# Tuning a nanobody against a DUF3572 protein

The target is a DUF3572 domain-containing protein from a Rhodospirillaceae bacterium, and the sequence used may be one domain of it. Its binding site is mostly helical, mixing hydrophobic side chains with glutamates and lysines.

Target sequence: MPPSTNYDIESAETLALKAINFILADENLQQGFMATSGIAPEDFKALLGSPDFLGGVLDFLLGNEEQLIKFCEEYEINPADPARARHAFPGAVLDY

Starting nanobody (VHH): QVQLVESGGGLVRTGGSLRLSCAASGSLSFINRFKWYRQAPGLQREWIATIYVTGVTSYASSVEGRFTGSRENEETVYLYLNNLEPEDTAVYYCEVRDVVTDEDYWGQGTQVTVSS

Modelled complex:
Amino acid sequence: MPPSTNYDIESAETLALKAINFILADENLQQGFMATSGIAPEDFKALLGSPDFLGGVLDFLLGNEEQLIKFCEEYEINPADPARARHAFPGAVLDY
Amino acid sequence: QVQLVESGGGLVRTGGSLRLSCAASGSLSFINRFKWYRQAPGLQREWIATIYVTGVTSYASSVEGRFTGSRENEETVYLYLNNLEPEDTAVYYCEVRDVVTDEDYWGQGTQVTVSS
Repeated sequence: MPPSTNYDIESAETLALKAINFILADENLQQGFMATSGIAPEDFKALLGSPDFLGGVLDFLLGNEEQLIKFCEEYEINPADPARARHAFPGAVLDY
Repeated sequence: QVQLVESGGGLVRTGGSLRLSCAASGSLSFINRFKWYRQAPGLQREWIATIYVTGVTSYASSVEGRFTGSRENEETVYLYLNNLEPEDTAVYYCEVRDVVTDEDYWGQGTQVTVSS
């Protein structure tokens, strides 16, 4: 069967916004995100409506397993949910 | 704390149009979506539209095709009410939720009155 893509948009947006809050709470994460994306923390609020930005935030955490685990523990998120949420936004890497 | 202000209501004839707005302000962390509700006298509050942070929208079947929501920015949304009918007479409310605290916030509402 093809993979499911039915993770709803409201849940995906909620998870991405929590991820942004997690990054903003840690100066090292802010610097790491800026180094890879070129986006400074003071610009985040203007980009919240960008699906590409939301996807990029999730990609940043998905590429850092230690921080992803901490994020999921802090926000009581199922560890499978960030990868599922990523598929609600454009540019997701398919698992085929 | 978060403050929501709806505006744009008024008196309009059947077939008319209005634009409602909802502006959020205050110390809100992040808003994942705006929801629009309405409440006619003596009835329960009815969900009518959702506008997500990315601008995606969804509508109740009773208003789909006549009402259009749009997002101006992270703090302001509009609801365009077209082809209004007397049954659309209600107080229209917007609602948001702070994604960090899980608290819901409501505005005081704006009255829409559609005369026959």

All structures and outcomes here are computed, and none is measured. Numbering runs sequentially along each chain rather than following an antibody scheme. Each variant is built on the current lead, and its mutations carry forward only if it becomes the new lead. Residues belong to the nanobody unless marked as the target's.

## 1. T54Y+V100N

Problem: How does the starting design respond to T54Y+V100N, in CDR2 and CDR3?

Solution: Predicted affinity falls sharply. T54 hydrogen-bonds to target E13 and rests against it and target P51, while V100 touches target N21. The variant has no reliable placement. Tyrosine may be too bulky here, but its effect cannot be separated from that of V100N.

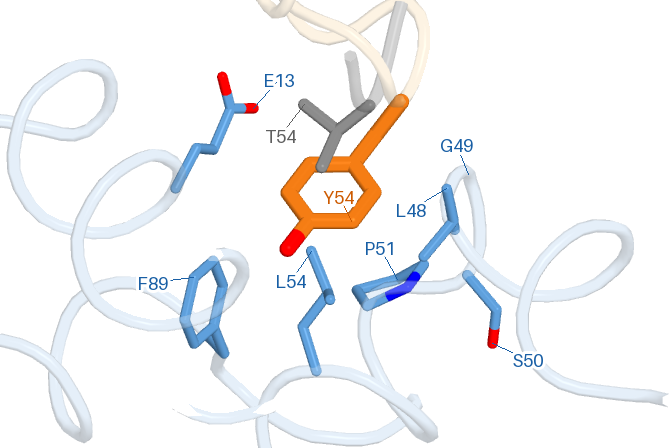
T54Y, with the old side chain gray, the new one orange, and target residues including E13, P51 and F89 blue. Each close-up shows one of several predicted models, with close polar atoms joined by dashes; only those that persist from model to model count as bonds in the text.

## 2. R33A

Problem: What follows from trimming a CDR1 arginine with R33A?

Solution: Computed binding goes down. R33 lies against target E10 and forms a salt bridge with it, which alanine cannot do. That loss may matter in this background, although the variant's binding mode is too uncertain to confirm it.

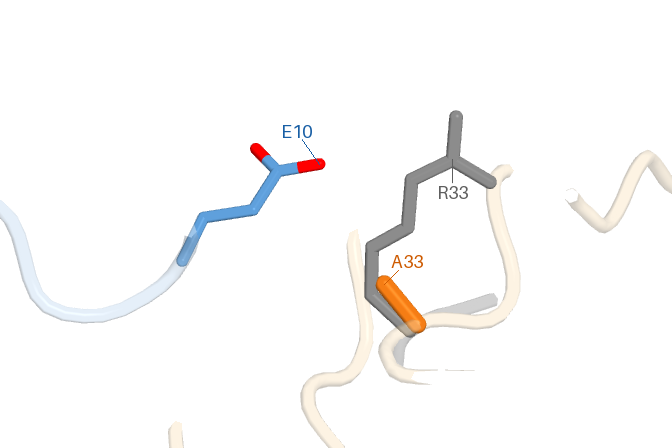
R33A beside target E10.

## 3. F30D

Problem: What does F30D, an acid replacing a CDR1 aromatic ring, do?

Solution: It is predicted to impair binding severely. F30 sits on a largely hydrophobic patch formed by target L17, I20, N21 and L48. No dependable complex emerges with aspartate, probably because it covers less surface and its charge is costly to remove from water.

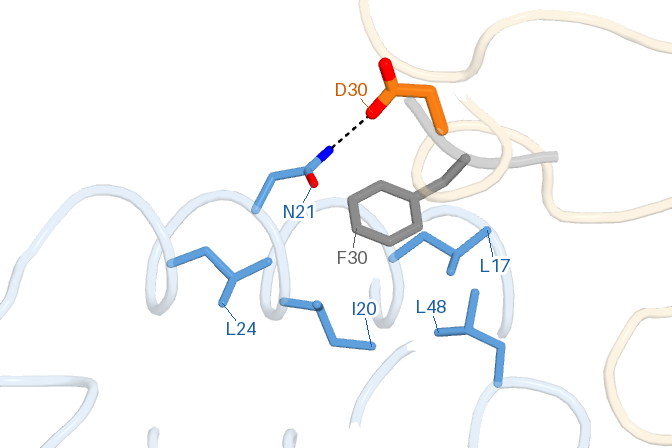
F30D among target L17, I20, N21, L24 and L48.

## 4. I31M+T54V

Problem: How does I31M+T54V, in CDR1 and CDR2, fare?

Solution: Predicted affinity rises, and this variant becomes the current lead. M31, like I31, only grazes target L17. V54 gives up threonine's side-chain hydrogen bond to target E13 but keeps the backbone one, still packs against target E13 and P51, and reaches target F89. Elsewhere, N32 gains a hydrogen bond to the backbone of target E10 and contact with target L17.

Valine resembles threonine with a methyl in place of the hydroxyl, which plausibly suits these nonpolar neighbours. Neither mutation is tested alone, however.

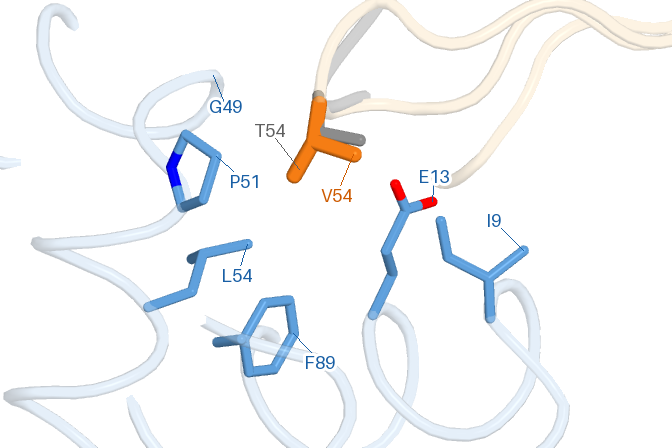
T54V near target E13, P51 and F89.

## 5. N32R+Y52W

Problem: N32R+Y52W enlarges side chains in CDR1 and CDR2. What results?

Solution: The predicted effect is strongly negative. N32 hydrogen-bonds to target T14 and the backbone of target E10, and Y52 lies across target I9, E10 and E13. The variant cannot be placed with confidence; either larger residue could crowd the helix.

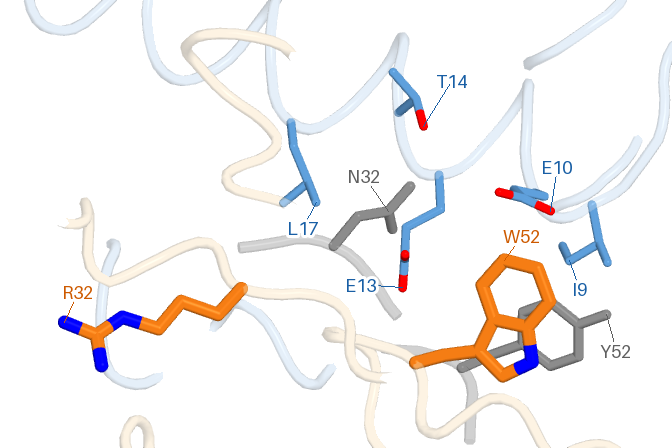
Y52W and N32R with target I9, E10, E13, T14 and L17.

## 6. N32Q+R33H+Y52F+V100H

Problem: What is the effect of N32Q+R33H+Y52F+V100H, spanning all three CDRs?

Solution: Computed binding drops steeply. Glutamine lengthens the side chain bonded to target T14, H33 is unlikely to sustain the salt bridge to target E10, F52 lacks the hydroxyl, and H100 replaces the valine on target N21. Without a trustworthy structure, the blame cannot be divided.

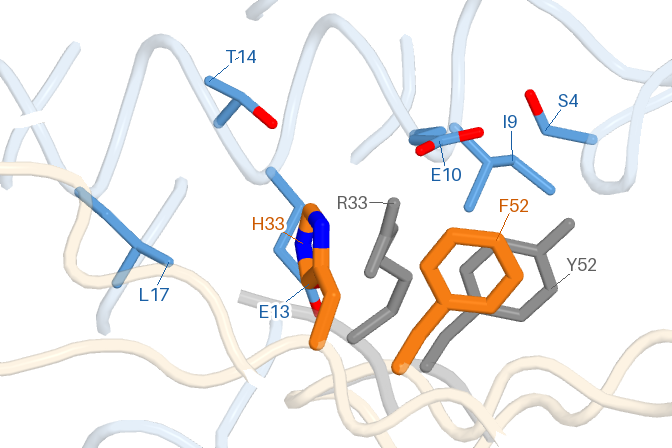
Y52F and R33H near target I9, E10, E13 and T14.

## 7. Y52W+D102N

Problem: How does Y52W+D102N, which also removes a CDR3 charge, perform?

Solution: It is predicted to diminish binding greatly, leaving no convincing pose. D102 only brushes target K18, whereas Y52 is seated on target I9, E10 and E13. Tryptophan, shared with variant 5, is the likelier cause, though it is not isolated.

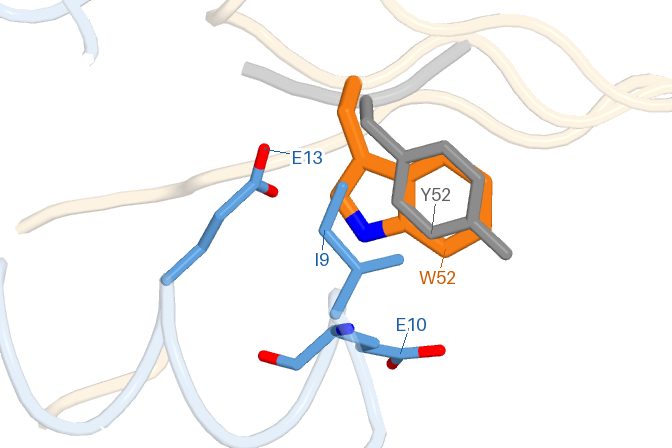
Y52W overlaid on the earlier design's pose, beside target I9, E10 and E13.

## 8. Y52R

Problem: What happens when Y52R puts a positive charge in CDR2?

Solution: Predicted affinity falls. R52 forms a salt bridge with target E13 but loses tyrosine's packing on target I9 and E10. The nanobody shifts: F30 leaves target L17, I20 and N21 for target K45, and M31 moves onto target L17 and N21. The new charge pair apparently does not repay the disturbed packing.

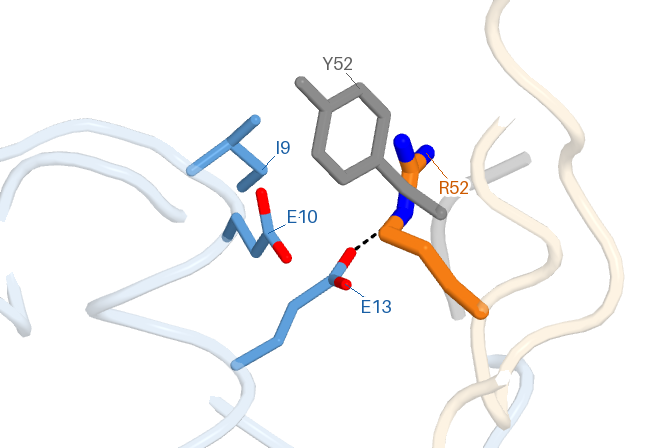
Y52R facing target I9, E10 and E13.

## 9. N32L+R33K+V53K+V54Y

Problem: Where does N32L+R33K+V53K+V54Y, in CDR1 and CDR2, take the design?

Solution: Computed binding goes far down. V53 and V54 both nestle against target E13 with backbone hydrogen bonds, a close approach that larger residues may obstruct. Leucine also cannot reproduce N32's side-chain hydrogen bonding. These remain guesses, as the variant's placement is unresolved.

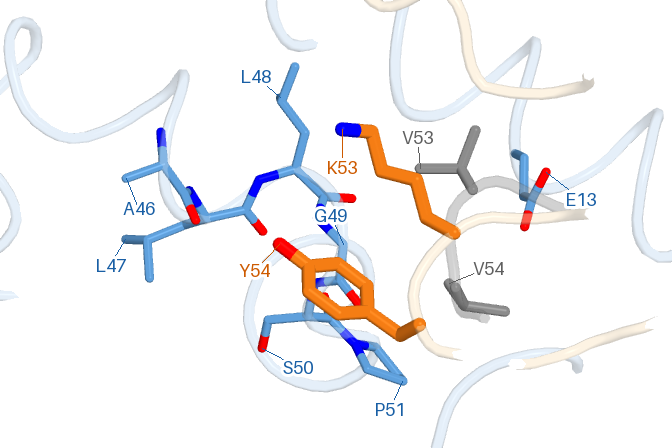
V54Y and V53K laid onto the earlier design's pose, near target E13, L48, G49 and P51.

## 10. R33A

Problem: What does R33A do now that the current lead carries I31M+T54V?

Solution: It is predicted to improve binding and joins the current lead. The salt bridge to target E10 disappears, A33 just skims target E13, and N32 stops packing on target L17. These contacts do not explain the gain. The contrast with variant 2 shows that a mutation's predicted effect can reverse with its background.

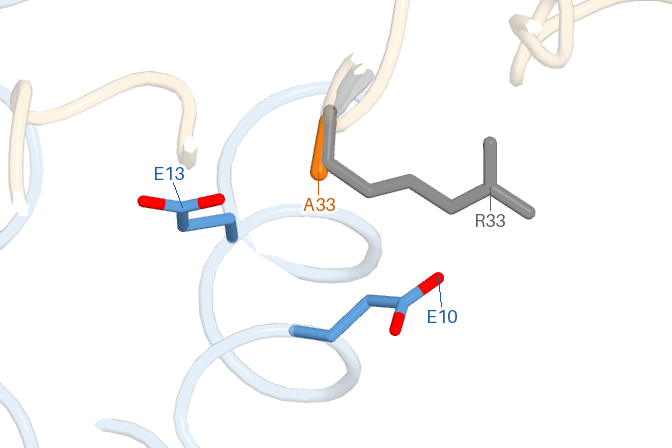
R33A with target E10 and E13.

## 11. N32P+K35S+Y52W+V53A

Problem: How does N32P+K35S+Y52W+V53A, in CDR1 and CDR2, compare with the current lead?

Solution: The predicted effect is heavily negative, and no clear binding mode remains. The mutations remove the side chains that hydrogen-bond to target T14 (N32) and form a salt bridge with target E10 (K35). They also enlarge Y52 and shrink V53, both neighbours of target E13. Any of these could contribute.

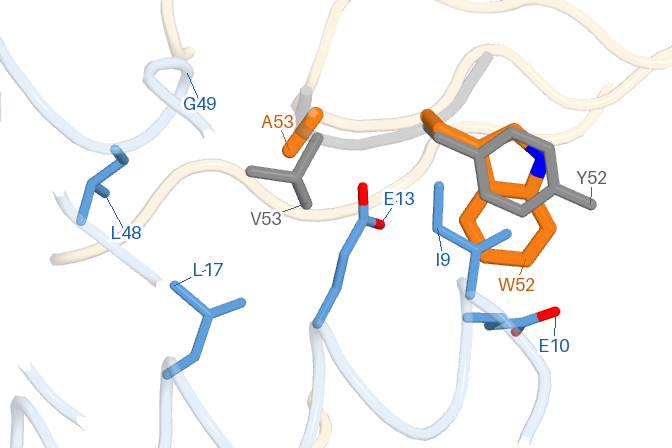
Y52W and V53A superimposed on the earlier design's pose, with target I9, E10, E13 and L48.

## 12. F30Y+Y52F

Problem: F30Y+Y52F adds a hydroxyl to one ring and removes it from another. What follows?

Solution: Predicted affinity plunges. In the current lead, F30 contacts target L17, I20, N21 and L24, and Y52 covers target I9, E10 and E13. The variant's geometry is uncertain. A hydroxyl may be unwelcome on the hydrophobic patch, useful near the glutamates, or both.

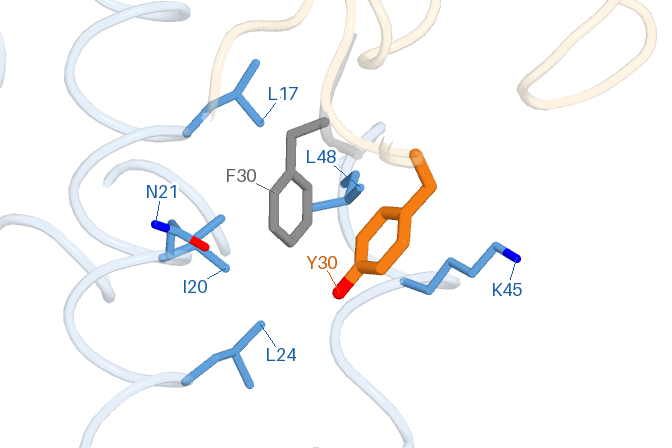
F30Y amid target L17, I20, N21, L24 and L48.

## 13. L28I+N32S+V56R+S58E

Problem: What comes of L28I+N32S+V56R+S58E, in CDR1 and CDR2?

Solution: The set is predicted to boost binding, and all four mutations enter the current lead. Positions 28 and 58 make no lasting target contact before or after. S32 loses asparagine's hydrogen bond to target T14, while R56 grazes target I9, as valine does, and also target A88. The contacts offer no clear reason for the gain, but the lost hydrogen bond appears dispensable here.

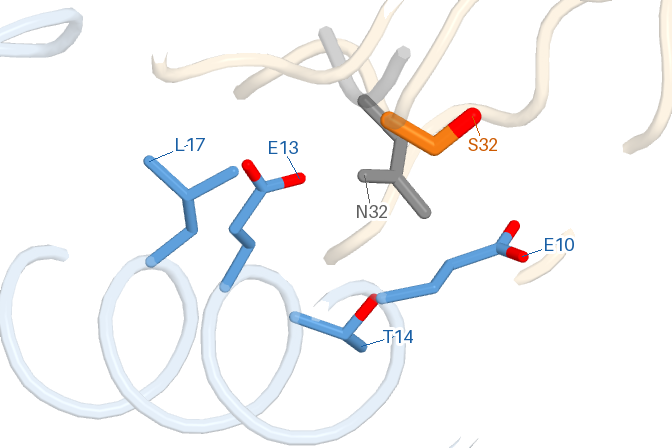
N32S near target E10, E13, T14 and L17.

## 14. Y52S+R56P+E58D+V99I

Problem: What does Y52S+R56P+E58D+V99I, in CDR2 and CDR3, bring?

Solution: Computed binding goes down sharply. S52 barely reaches target I9 and E13, P56 loses arginine's light contacts, and position 58 stays unengaged. I99 keeps target L17 and K18 but loses target T14, while V54 picks up target G49. Losing the ring at 52 is a plausible main cause, though unproven.

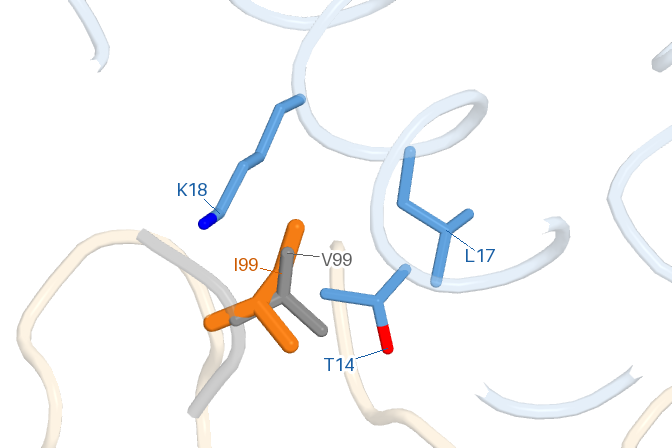
V99I against target T14, L17 and K18.

## 15. Y52E

Problem: How does the design respond to Y52E, a negative charge in CDR2?

Solution: The predicted effect is negative. E52 still lies against target I9, E10 and E13, but its carboxylate is now close to those of both glutamates. Repulsion probably makes the same set of neighbours less favorable.

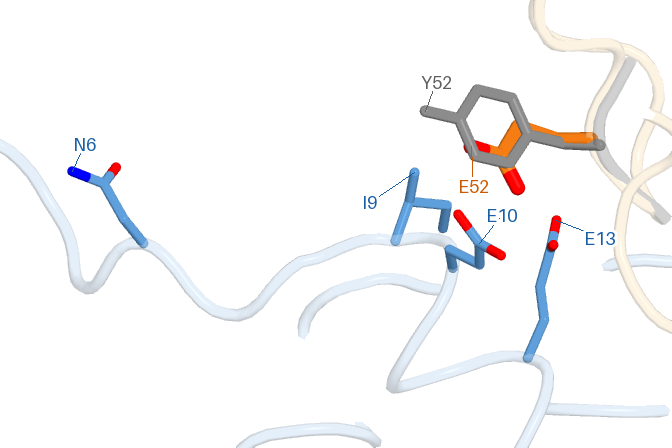
Y52E alongside target N6, I9, E10 and E13.

## 16. R97K+V99I

Problem: What is the result of the conservative CDR3 pair R97K+V99I?

Solution: It is predicted to impair binding. K97 loses arginine's faint contacts with target E10 and T14. I99 retains valine's packing on target T14, L17 and K18, and F30 adds target L24. Such small differences do not clearly account for the decline.

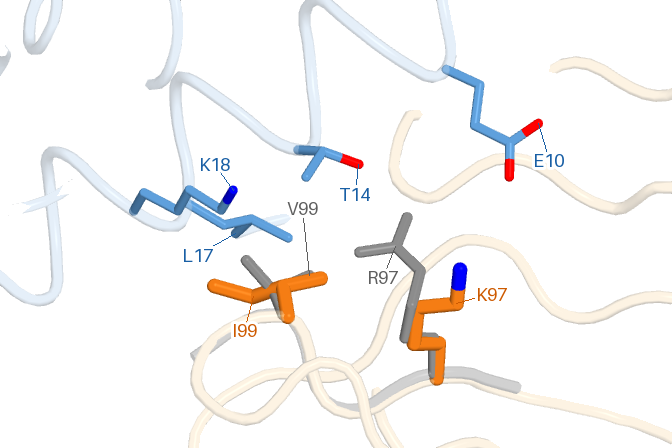
V99I and R97K with target E10, T14, L17 and K18.

## 17. V54S+E58T+R97D+V99P

Problem: How does V54S+E58T+R97D+V99P, across CDR2 and CDR3, turn out?

Solution: Predicted affinity falls a long way, with no credible complex to inspect. Serine offers less nonpolar surface to target P51, D97 may repel target E10, and proline may distort the loop where V99 meets target T14, L17 and K18. E58 has no stable contact to lose.

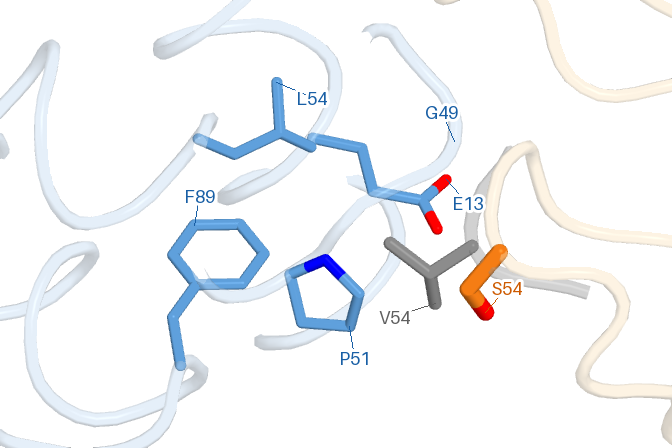
V54S mapped onto the earlier design's pose, near target E13, P51 and F89.

## 18. A33R+V54S

Problem: A33R+V54S restores the CDR1 arginine and puts serine in CDR2. What happens?

Solution: The pair is predicted to diminish binding greatly. Whereas A33 simply rests on target E10, R33 forms salt bridges with target E10 and E13, plus hydrogen bonds to target T14 and the E10 backbone. S54 keeps the backbone hydrogen bond but loses valine's packing on target E13 and P51.

The pose shifts, taking F30 off target L17, I20 and N21 as M31 and V53 move onto part of that patch. As in variant 8, added polar contacts seem a poor trade for the original packing.

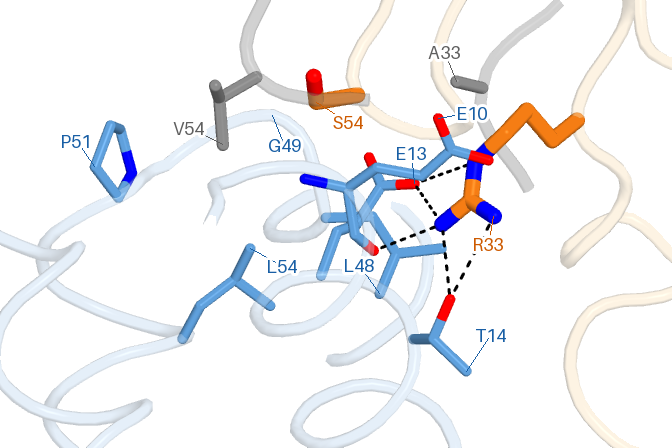
V54S and A33R with target E10, E13, T14 and P51.

## 19. F30I+R56S+R97H+V100H

Problem: What is the outcome of F30I+R56S+R97H+V100H, which alters every CDR?

Solution: Computed binding drops heavily, and the pose becomes unreliable. Isoleucine is hydrophobic but may not match F30's reach across target L17, I20, N21 and L48. The variant also replaces V100, on target N21, and the lightly engaged R56 and R97, so no single cause is established.

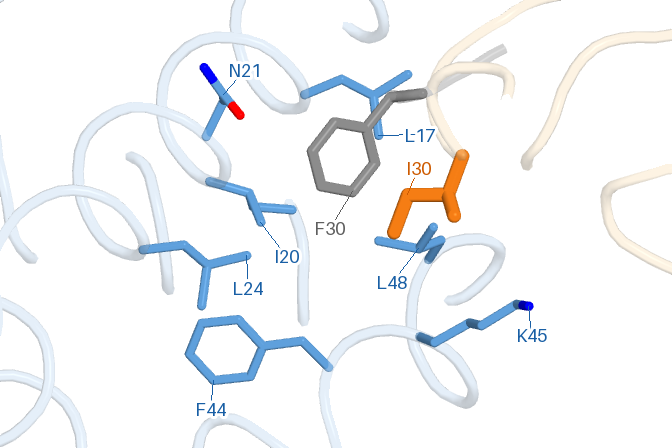
F30I set onto the earlier design's pose, among target L17, I20, N21 and L48.

## What this target wants from a binder

The best design is variant 13, which carries L28I+I31M+N32S+R33A+T54V+V56R+S58E relative to the start. Its predicted binding is far better than the starting nanobody's, and its interface is modelled with moderate confidence.

Final sequence: QVQLVESGGGLVRTGGSLRLSCAASGSISFMSAFKWYRQAPGLQREWIATIYVVGRTEYASSVEGRFTGSRENEETVYLYLNNLEPEDTAVYYCEVRDVVTDEDYWGQGTQVTVSS

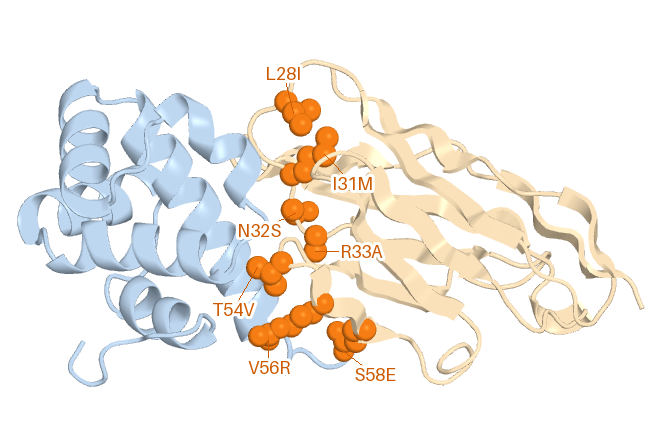
The final complex, with the target pale blue, the nanobody pale orange, and side chains that differ from the start as orange spheres.

The predictions favor two aromatic anchors: phenylalanine at 30 on target L17, I20, N21 and L48, and tyrosine at 52 across target I9, E10 and E13. Every variant replacing either fares worse, although only charged replacements are tested alone.

Around these anchors, they favor compact nonpolar side chains. V53 and V54 hold target E13 through packing and backbone hydrogen bonds, and V54 also meets target P51. V99 and V100 cover target T14, L17, K18 and N21. Small residues serve at 32 and 33, though alanine's advantage at 33 depends on the background and serine at 32 arrives with other mutations.

Salt bridges link K35 to target E10 and framework E75 to target K45. Also in the framework, W47 touches target P2, and E74 touches target K45 and L48. The separate worth of these contacts is untested.

The predictions argue against an acid at 30, either charge at 52 and, less certainly, added bulk at 52 to 54. They also favor keeping F30 seated on its hydrophobic patch over gaining salt bridges to the target's glutamates.